Q: The binder covers a mostly helical surface of a bacterial polymerase beta nucleotidyltransferase domain-containing protein, together with nearby strands and loops.

The target sequence is: MIGRKPREELLRQELDRIIDRIDRVGIQKIILFGSLAKGIVNPMSDIDLIIVKRTDQRFLDRLDTVYRQIEPSMAVDILVYTPEEIANMIQWNSFIKKALDEGKVLYEAQ

The starting minibinder, 78 residues long, is: SPVEQFDAIEFRFSSAVRKGMKNRSPRLRRLRDKVNESYYALYLVMEAGKDKGVDLAAFTKAFNDLSAALQAFIKEIQ

How do they meet?

A: Two binder helices and the loop between them lie across a mixture of hydrophobic and charged target side chains. All structures and outcomes here come from computational prediction, not measurement. Each step makes one substitution in the running best and is compared with it.

Q: What happens when binder Asp7, in the first helix, goes to Leu?

A: The variant scores far below the start. Asp7 hydrogen-bonds to target Asn93 and rests against Phe95, whereas with Leu the binder cannot be placed reliably. Losing the polar partner for Asn93 is a possible cause.

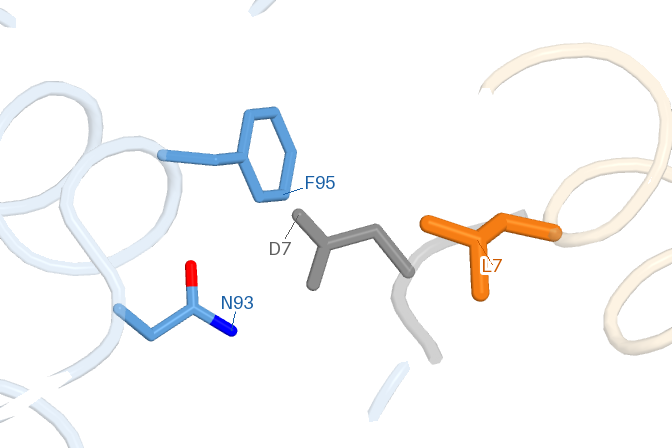
Asp7 to Leu, overlaid on the earlier pose, with the old side chain gray, the new one orange and target Asn93 and Phe95 blue. Each close-up shows one of several predicted models, with close polar atoms joined by dashes; the text counts only contacts that most of the models share.

Q: And Tyr39 to Ile, in the binder's second helix?

A: It is expected to be a much weaker binder. Ile keeps Tyr's contact with target Phe59 and adds Leu60, but binder Asn36 loses its hydrogen bond to target Asp61. A branched side chain may fit here less well than a flat ring.

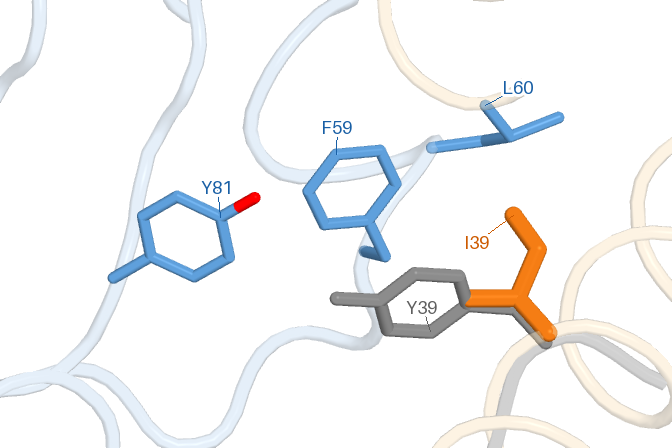
Tyr39 to Ile, with target Phe59, Leu60 and Tyr81.

Q: How does Arg18 to Trp fare, in the first helix?

A: It underperforms badly in silico. Like Arg, Trp touches target Tyr67 and Pro72, and it also reaches Glu71. Farther along, though, binder Glu10 loses its packing against target Phe59 and Tyr81, suggesting that the bulky ring disturbs how the helix sits.

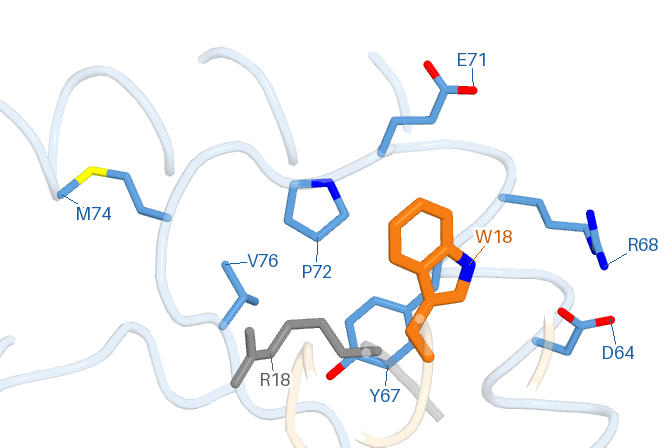
Arg18 to Trp, with target residues including Tyr67, Glu71 and Pro72.

Q: What about Phe11 to Ile, midway along that helix?

A: This scores below the running best. The Phe ring lies against target Phe33, Asp77, Leu79 and Phe95, while Ile only grazes Leu79. It is probably too short to span this largely hydrophobic patch.

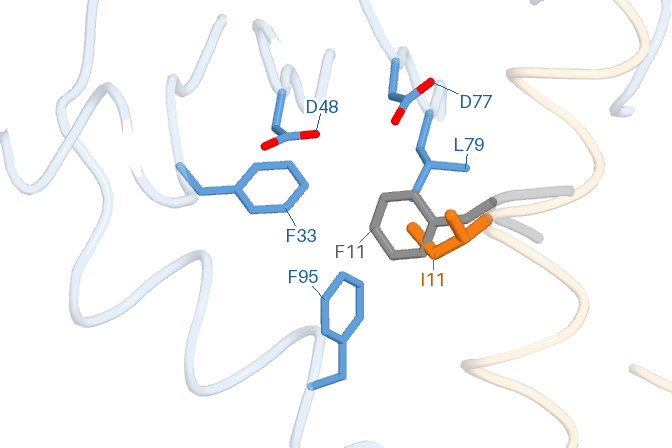
Phe11 to Ile, with target Phe33, Asp77, Leu79 and Phe95.

Q: One turn on, what does Ser14 to Lys do?

A: Predicted binding is much weaker. Ser hydrogen-bonds to target Tyr67 and the backbone of Ile78. Lys trades those bonds for salt bridges with target Asp48 and Asp77, and binder Asp7 loses its bond to target Asn93. The charge pairs apparently cannot replace the close fit of a small hydroxyl group.

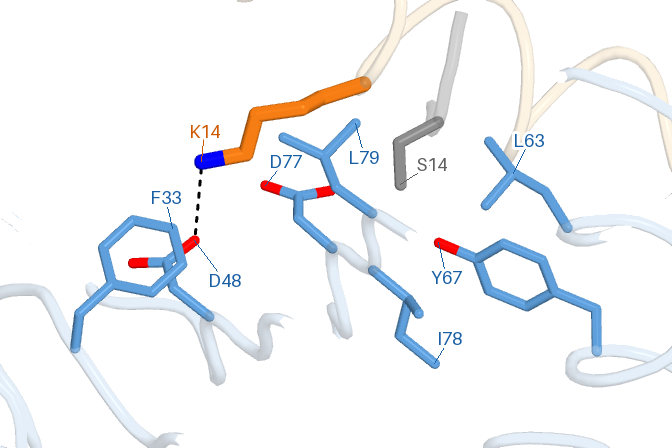
Ser14 to Lys, with target residues including Asp48, Tyr67, Asp77 and Ile78.

Q: What comes of Asn23 to His, in the binder's loop?

A: It scores about level with the running best and is not kept. Asn only brushes target Arg68, and His finds no consistent partner, so little seems to be at stake here.

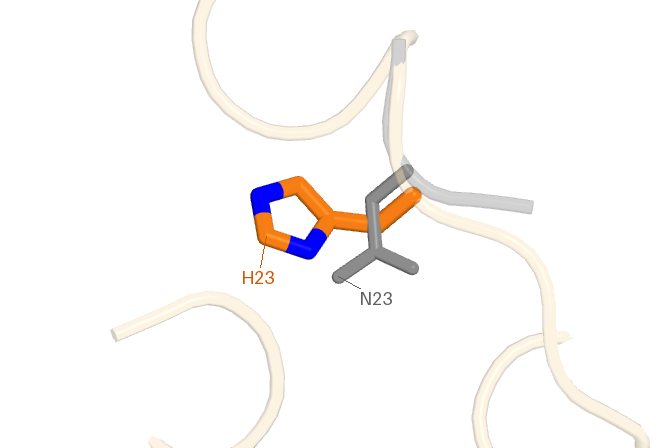
Asn23 to His, with no target residue near enough to draw.

Q: And Asn36 to His, in the second helix?

A: That variant falls far below the running best. Asn36 nestles against target Arg58 and Leu60 and hydrogen-bonds to Asp61 and the backbone of Phe59 and Leu60. With His, the prediction gives no dependable binding arrangement. Backbone groups have little freedom to adjust, so a larger ring may be unable to reproduce the amide's bonds.

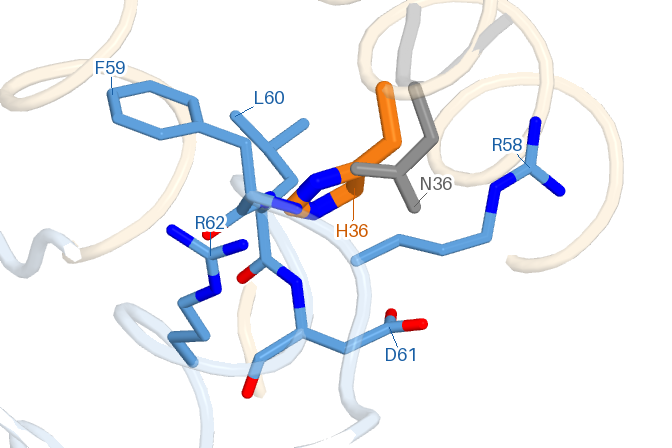
Asn36 to His, overlaid on the earlier pose, with target Arg58, Phe59, Leu60 and Asp61.

Q: Back in the first helix, what about Phe11 to Lys?

A: A much weaker binder is expected. Phe's contacts with target Phe33, Asp77, Leu79 and Phe95 disappear, and Lys makes no lasting ones of its own. Binder Asp7 also loses its bond to target Asn93. A charged tip is probably costly to bury in this patch, even with an aspartate nearby.

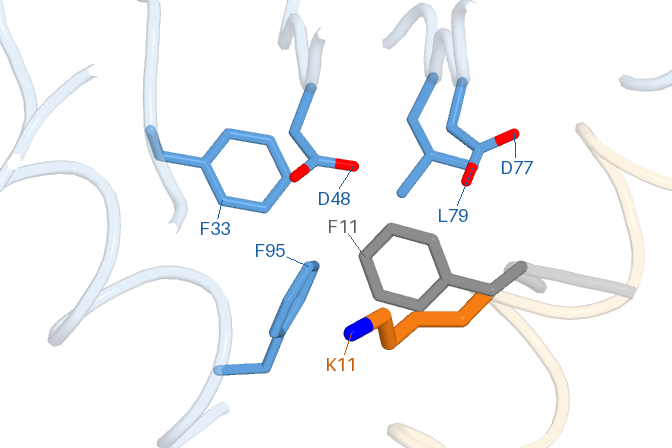
Phe11 to Lys, with target Phe33, Asp77, Leu79 and Phe95.

Q: How does Glu47 to Val do, in the second helix?

A: The result is essentially unchanged, so the start remains the running best. Val still touches target Asn88 but cannot hydrogen-bond to it as Glu does. That bond may be dispensable, or offset by new bonds from the first helix to target Asn93, Ser94 and the Phe95 backbone.

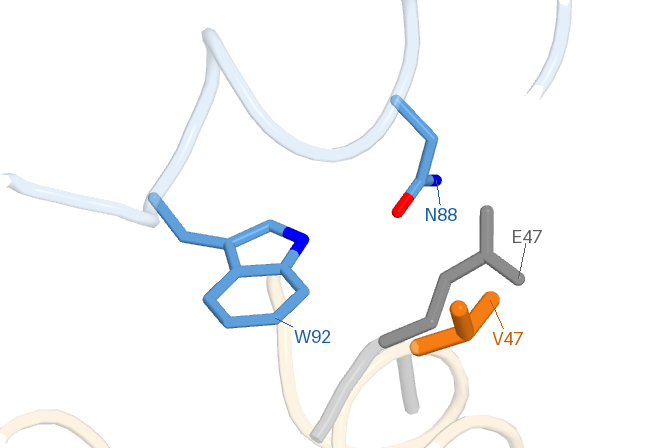
Glu47 to Val, with target Asn88 and Trp92.

Q: What does Asp7 to Asn give, in the first helix?

A: It outperforms the start in silico and becomes the running best. Asn keeps the hydrogen bond to target Asn93 and the contact with Phe95, so the contacts alone do not explain the gain. A neutral amide may be easier to bury beside an aromatic ring than a carboxylate, while still offering the bond that Leu cannot.

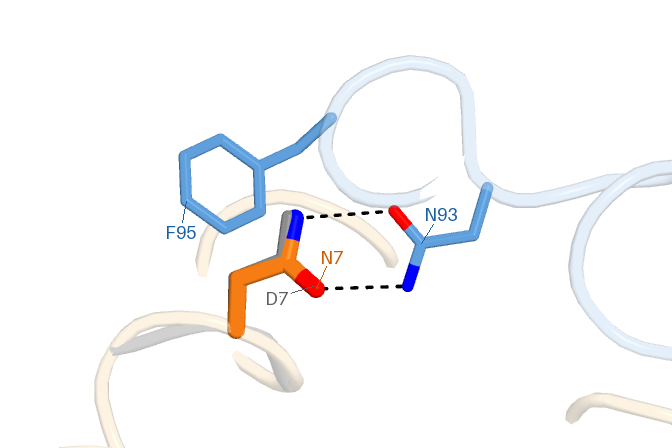
Asp7 to Asn, with target Asn93 and Phe95.

Q: With Asn7 carried forward, what about Arg18 to Val?

A: Predicted binding hardly moves, and Arg stays. In this design Arg touches target Tyr67, Pro72 and Ala75, of which Val retains only Tyr67. Set beside the Trp step, this suggests that the position tolerates a smaller side chain better than a bulky ring.

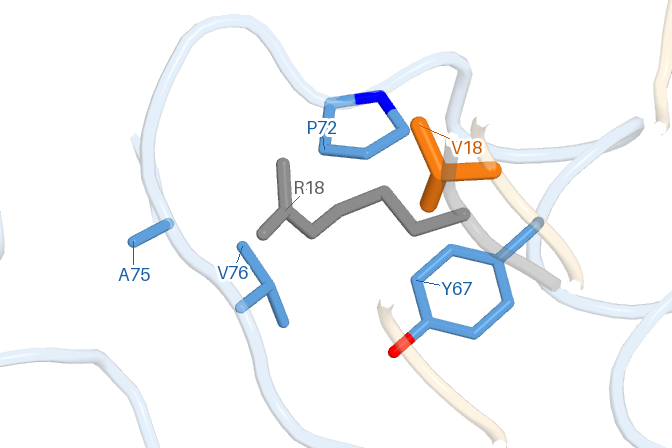
Arg18 to Val, with target Tyr67, Pro72, Ala75 and Val76.

Q: And Phe6 to Ala, early in the first helix?

A: It underperforms the running best in silico. Phe leans on target Met89 and Trp92, whereas Ala scarcely reaches Trp92. The binder shifts, and its Glu10 no longer rests against target Phe59 and Tyr81. The ring seems to help hold this end of the helix in place.

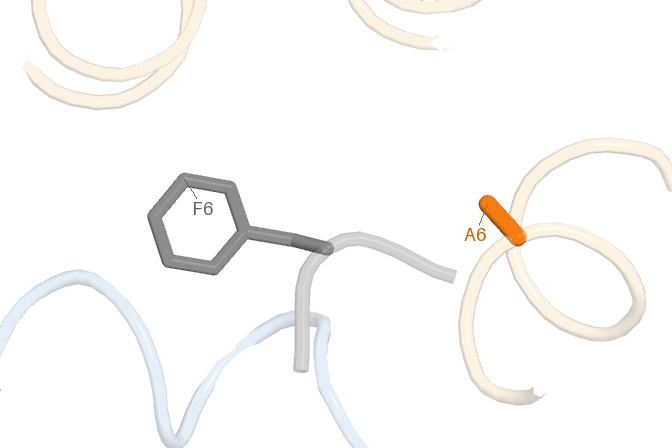
Phe6 to Ala, with the old binder overlaid on the new pose and no target residue near enough to draw.

Q: What happens with Phe11 to Met?

A: The two score about alike, and Phe is retained. Met reaches the same target residues: Phe33, Asp77, Leu79 and Phe95. Taken with Ile and Lys, this implies that the patch needs a hydrophobic side chain with enough reach, which need not be aromatic.

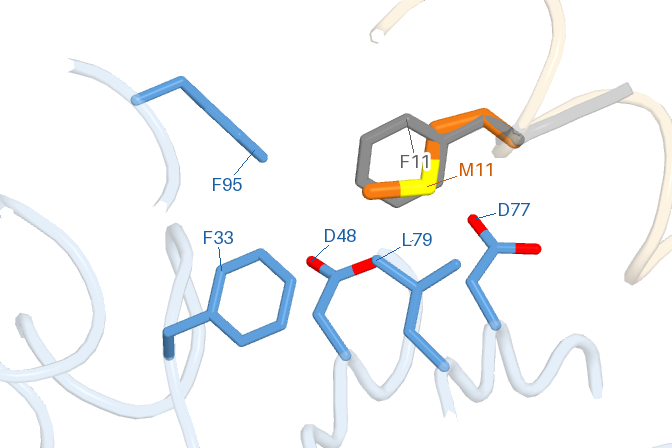
Phe11 to Met, with target Phe33, Asp77, Leu79 and Phe95.

Q: How about Arg32 to Lys, in the second helix?

A: There is no clear difference in silico, so Arg remains. Arg touches target Leu60 and forms salt bridges with Asp61 and Asp64. Lys keeps Leu60 and the Asp64 bridge, which appears to be enough at this acidic spot.

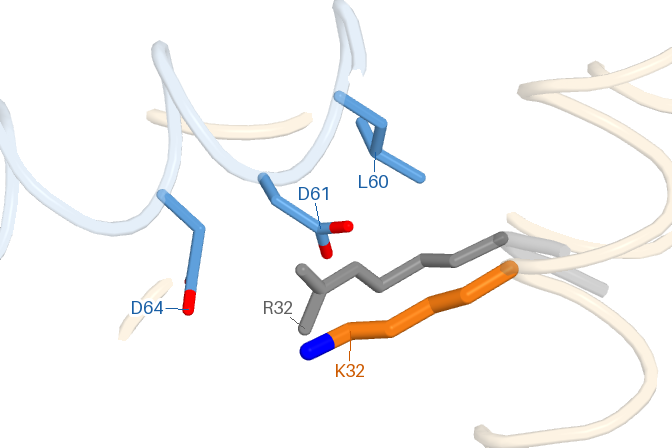
Arg32 to Lys, with target Leu60, Asp61 and Asp64.

Q: What does Glu10 to Trp do, in the first helix?

A: This is expected to be a weaker binder. Glu lies against target Phe59 and Tyr81 and hydrogen-bonds to the latter. Trp touches Phe59 and Leu79 but gives up Tyr81, and binder Phe11, Phe13 and Ser14 lose some of their contacts. The large ring may be crowding its neighbours.

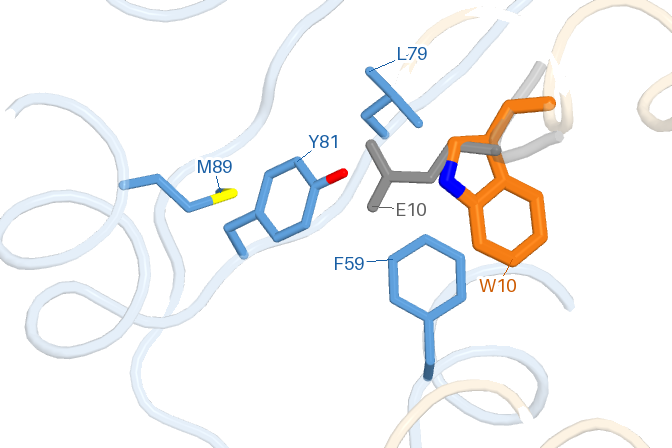
Glu10 to Trp, with target Phe59, Leu79, Tyr81 and Met89.

Q: And Met21 to Tyr, in the loop?

A: It scores above the running best and is carried forward with Asn7. Tyr keeps Met's contacts with target Tyr67, Glu71 and Pro72, while a hydrogen bond from the binder backbone to target Arg68 gives way to packing against that residue. A broad ring plausibly covers this surface better than a thin, flexible chain.

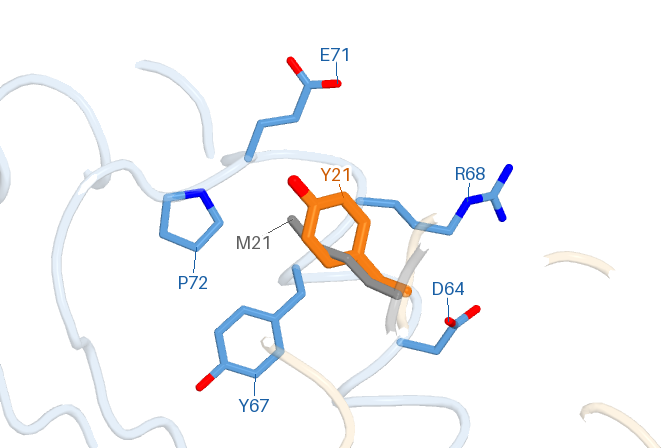
Met21 to Tyr, with target Tyr67, Arg68, Glu71 and Pro72.

Q: In that design, how does Tyr39 to His fare?

A: It performs on a par in silico, and Tyr stays. His preserves the contact with target Phe59, although binder Arg32 loses its salt bridge to target Asp61. Since Ile does so poorly here, a flat ring may be the feature that matters.

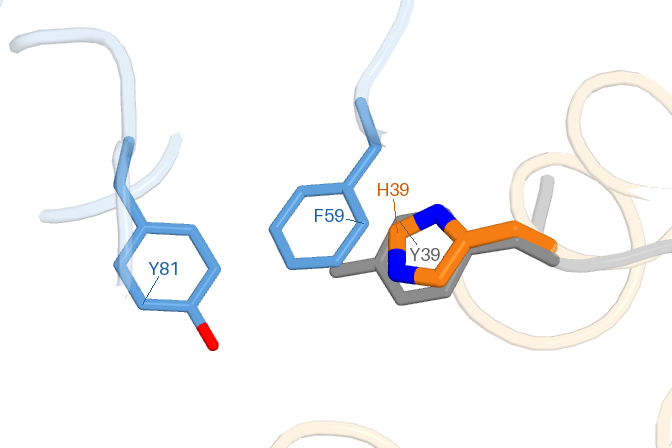
Tyr39 to His, with target Phe59 and Tyr81.

Q: What about Phe13 to Ile, in the first helix?

A: A stronger binder is expected, and this becomes the running best. Both side chains touch target Phe59 and Leu60, so the local contacts leave the gain unexplained. Elsewhere, binder Arg18 loses target Ala75 but gains a hydrogen bond to the Val76 backbone. That bond also appears with Tyr39 to His, without benefit, so it may not be the reason.

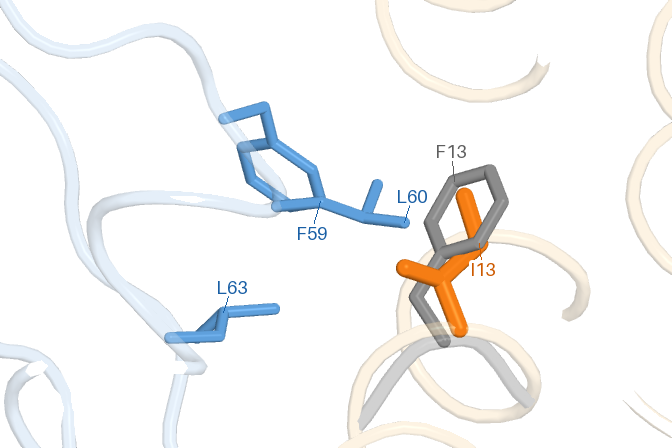
Phe13 to Ile, with target Phe59, Leu60 and Leu63.

Q: Which design is best overall?

A: It is the one combining Asp7 to Asn, Met21 to Tyr and Phe13 to Ile. It scores far above the start, and its interface is predicted with confidence.

Its sequence is: SPVEQFNAIEFRISSAVRKGYKNRSPRLRRLRDKVNESYYALYLVMEAGKDKGVDLAAFTKAFNDLSAALQAFIKEIQ

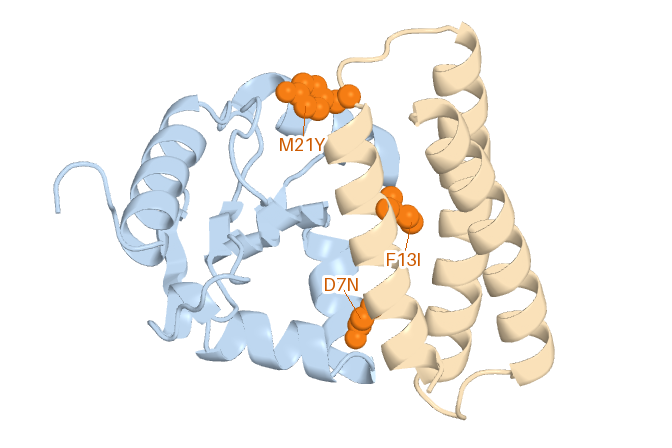
The whole final complex, with the target pale blue, the binder pale orange and the substituted Asn7, Ile13 and Tyr21 as orange spheres.

Q: What does this target want from a binder?

A: The predictions favor hydrophobic side chains sized to each patch. On the binder, that means a ring at position 6 beside target Trp92, Phe or Met at 11 against target Phe33, Leu79 and Phe95, and Ile over Phe at 13 against target Phe59 and Leu60. They also favor Tyr over Met at 21, across target Tyr67 and Arg68, and Tyr or His at 39, beside target Phe59.

Among these, they favor well-placed hydrogen bonds: binder Asn7 to target Asn93, binder Glu10 to target Tyr81, and the compact binder residues Ser14 and Asn36 to the target's backbone. Binder positions 23, 32 and 47 tolerate the substitutions tried, and 18 accepts Val.

The changes to avoid, by these predictions, are Trp at 10 or 18, larger residues at 14 or 36, Leu at 7, trimming position 6, a short or charged side chain at 11, and Ile at 39. An extra contact or salt bridge seems to be worth little when it costs existing packing and hydrogen bonds.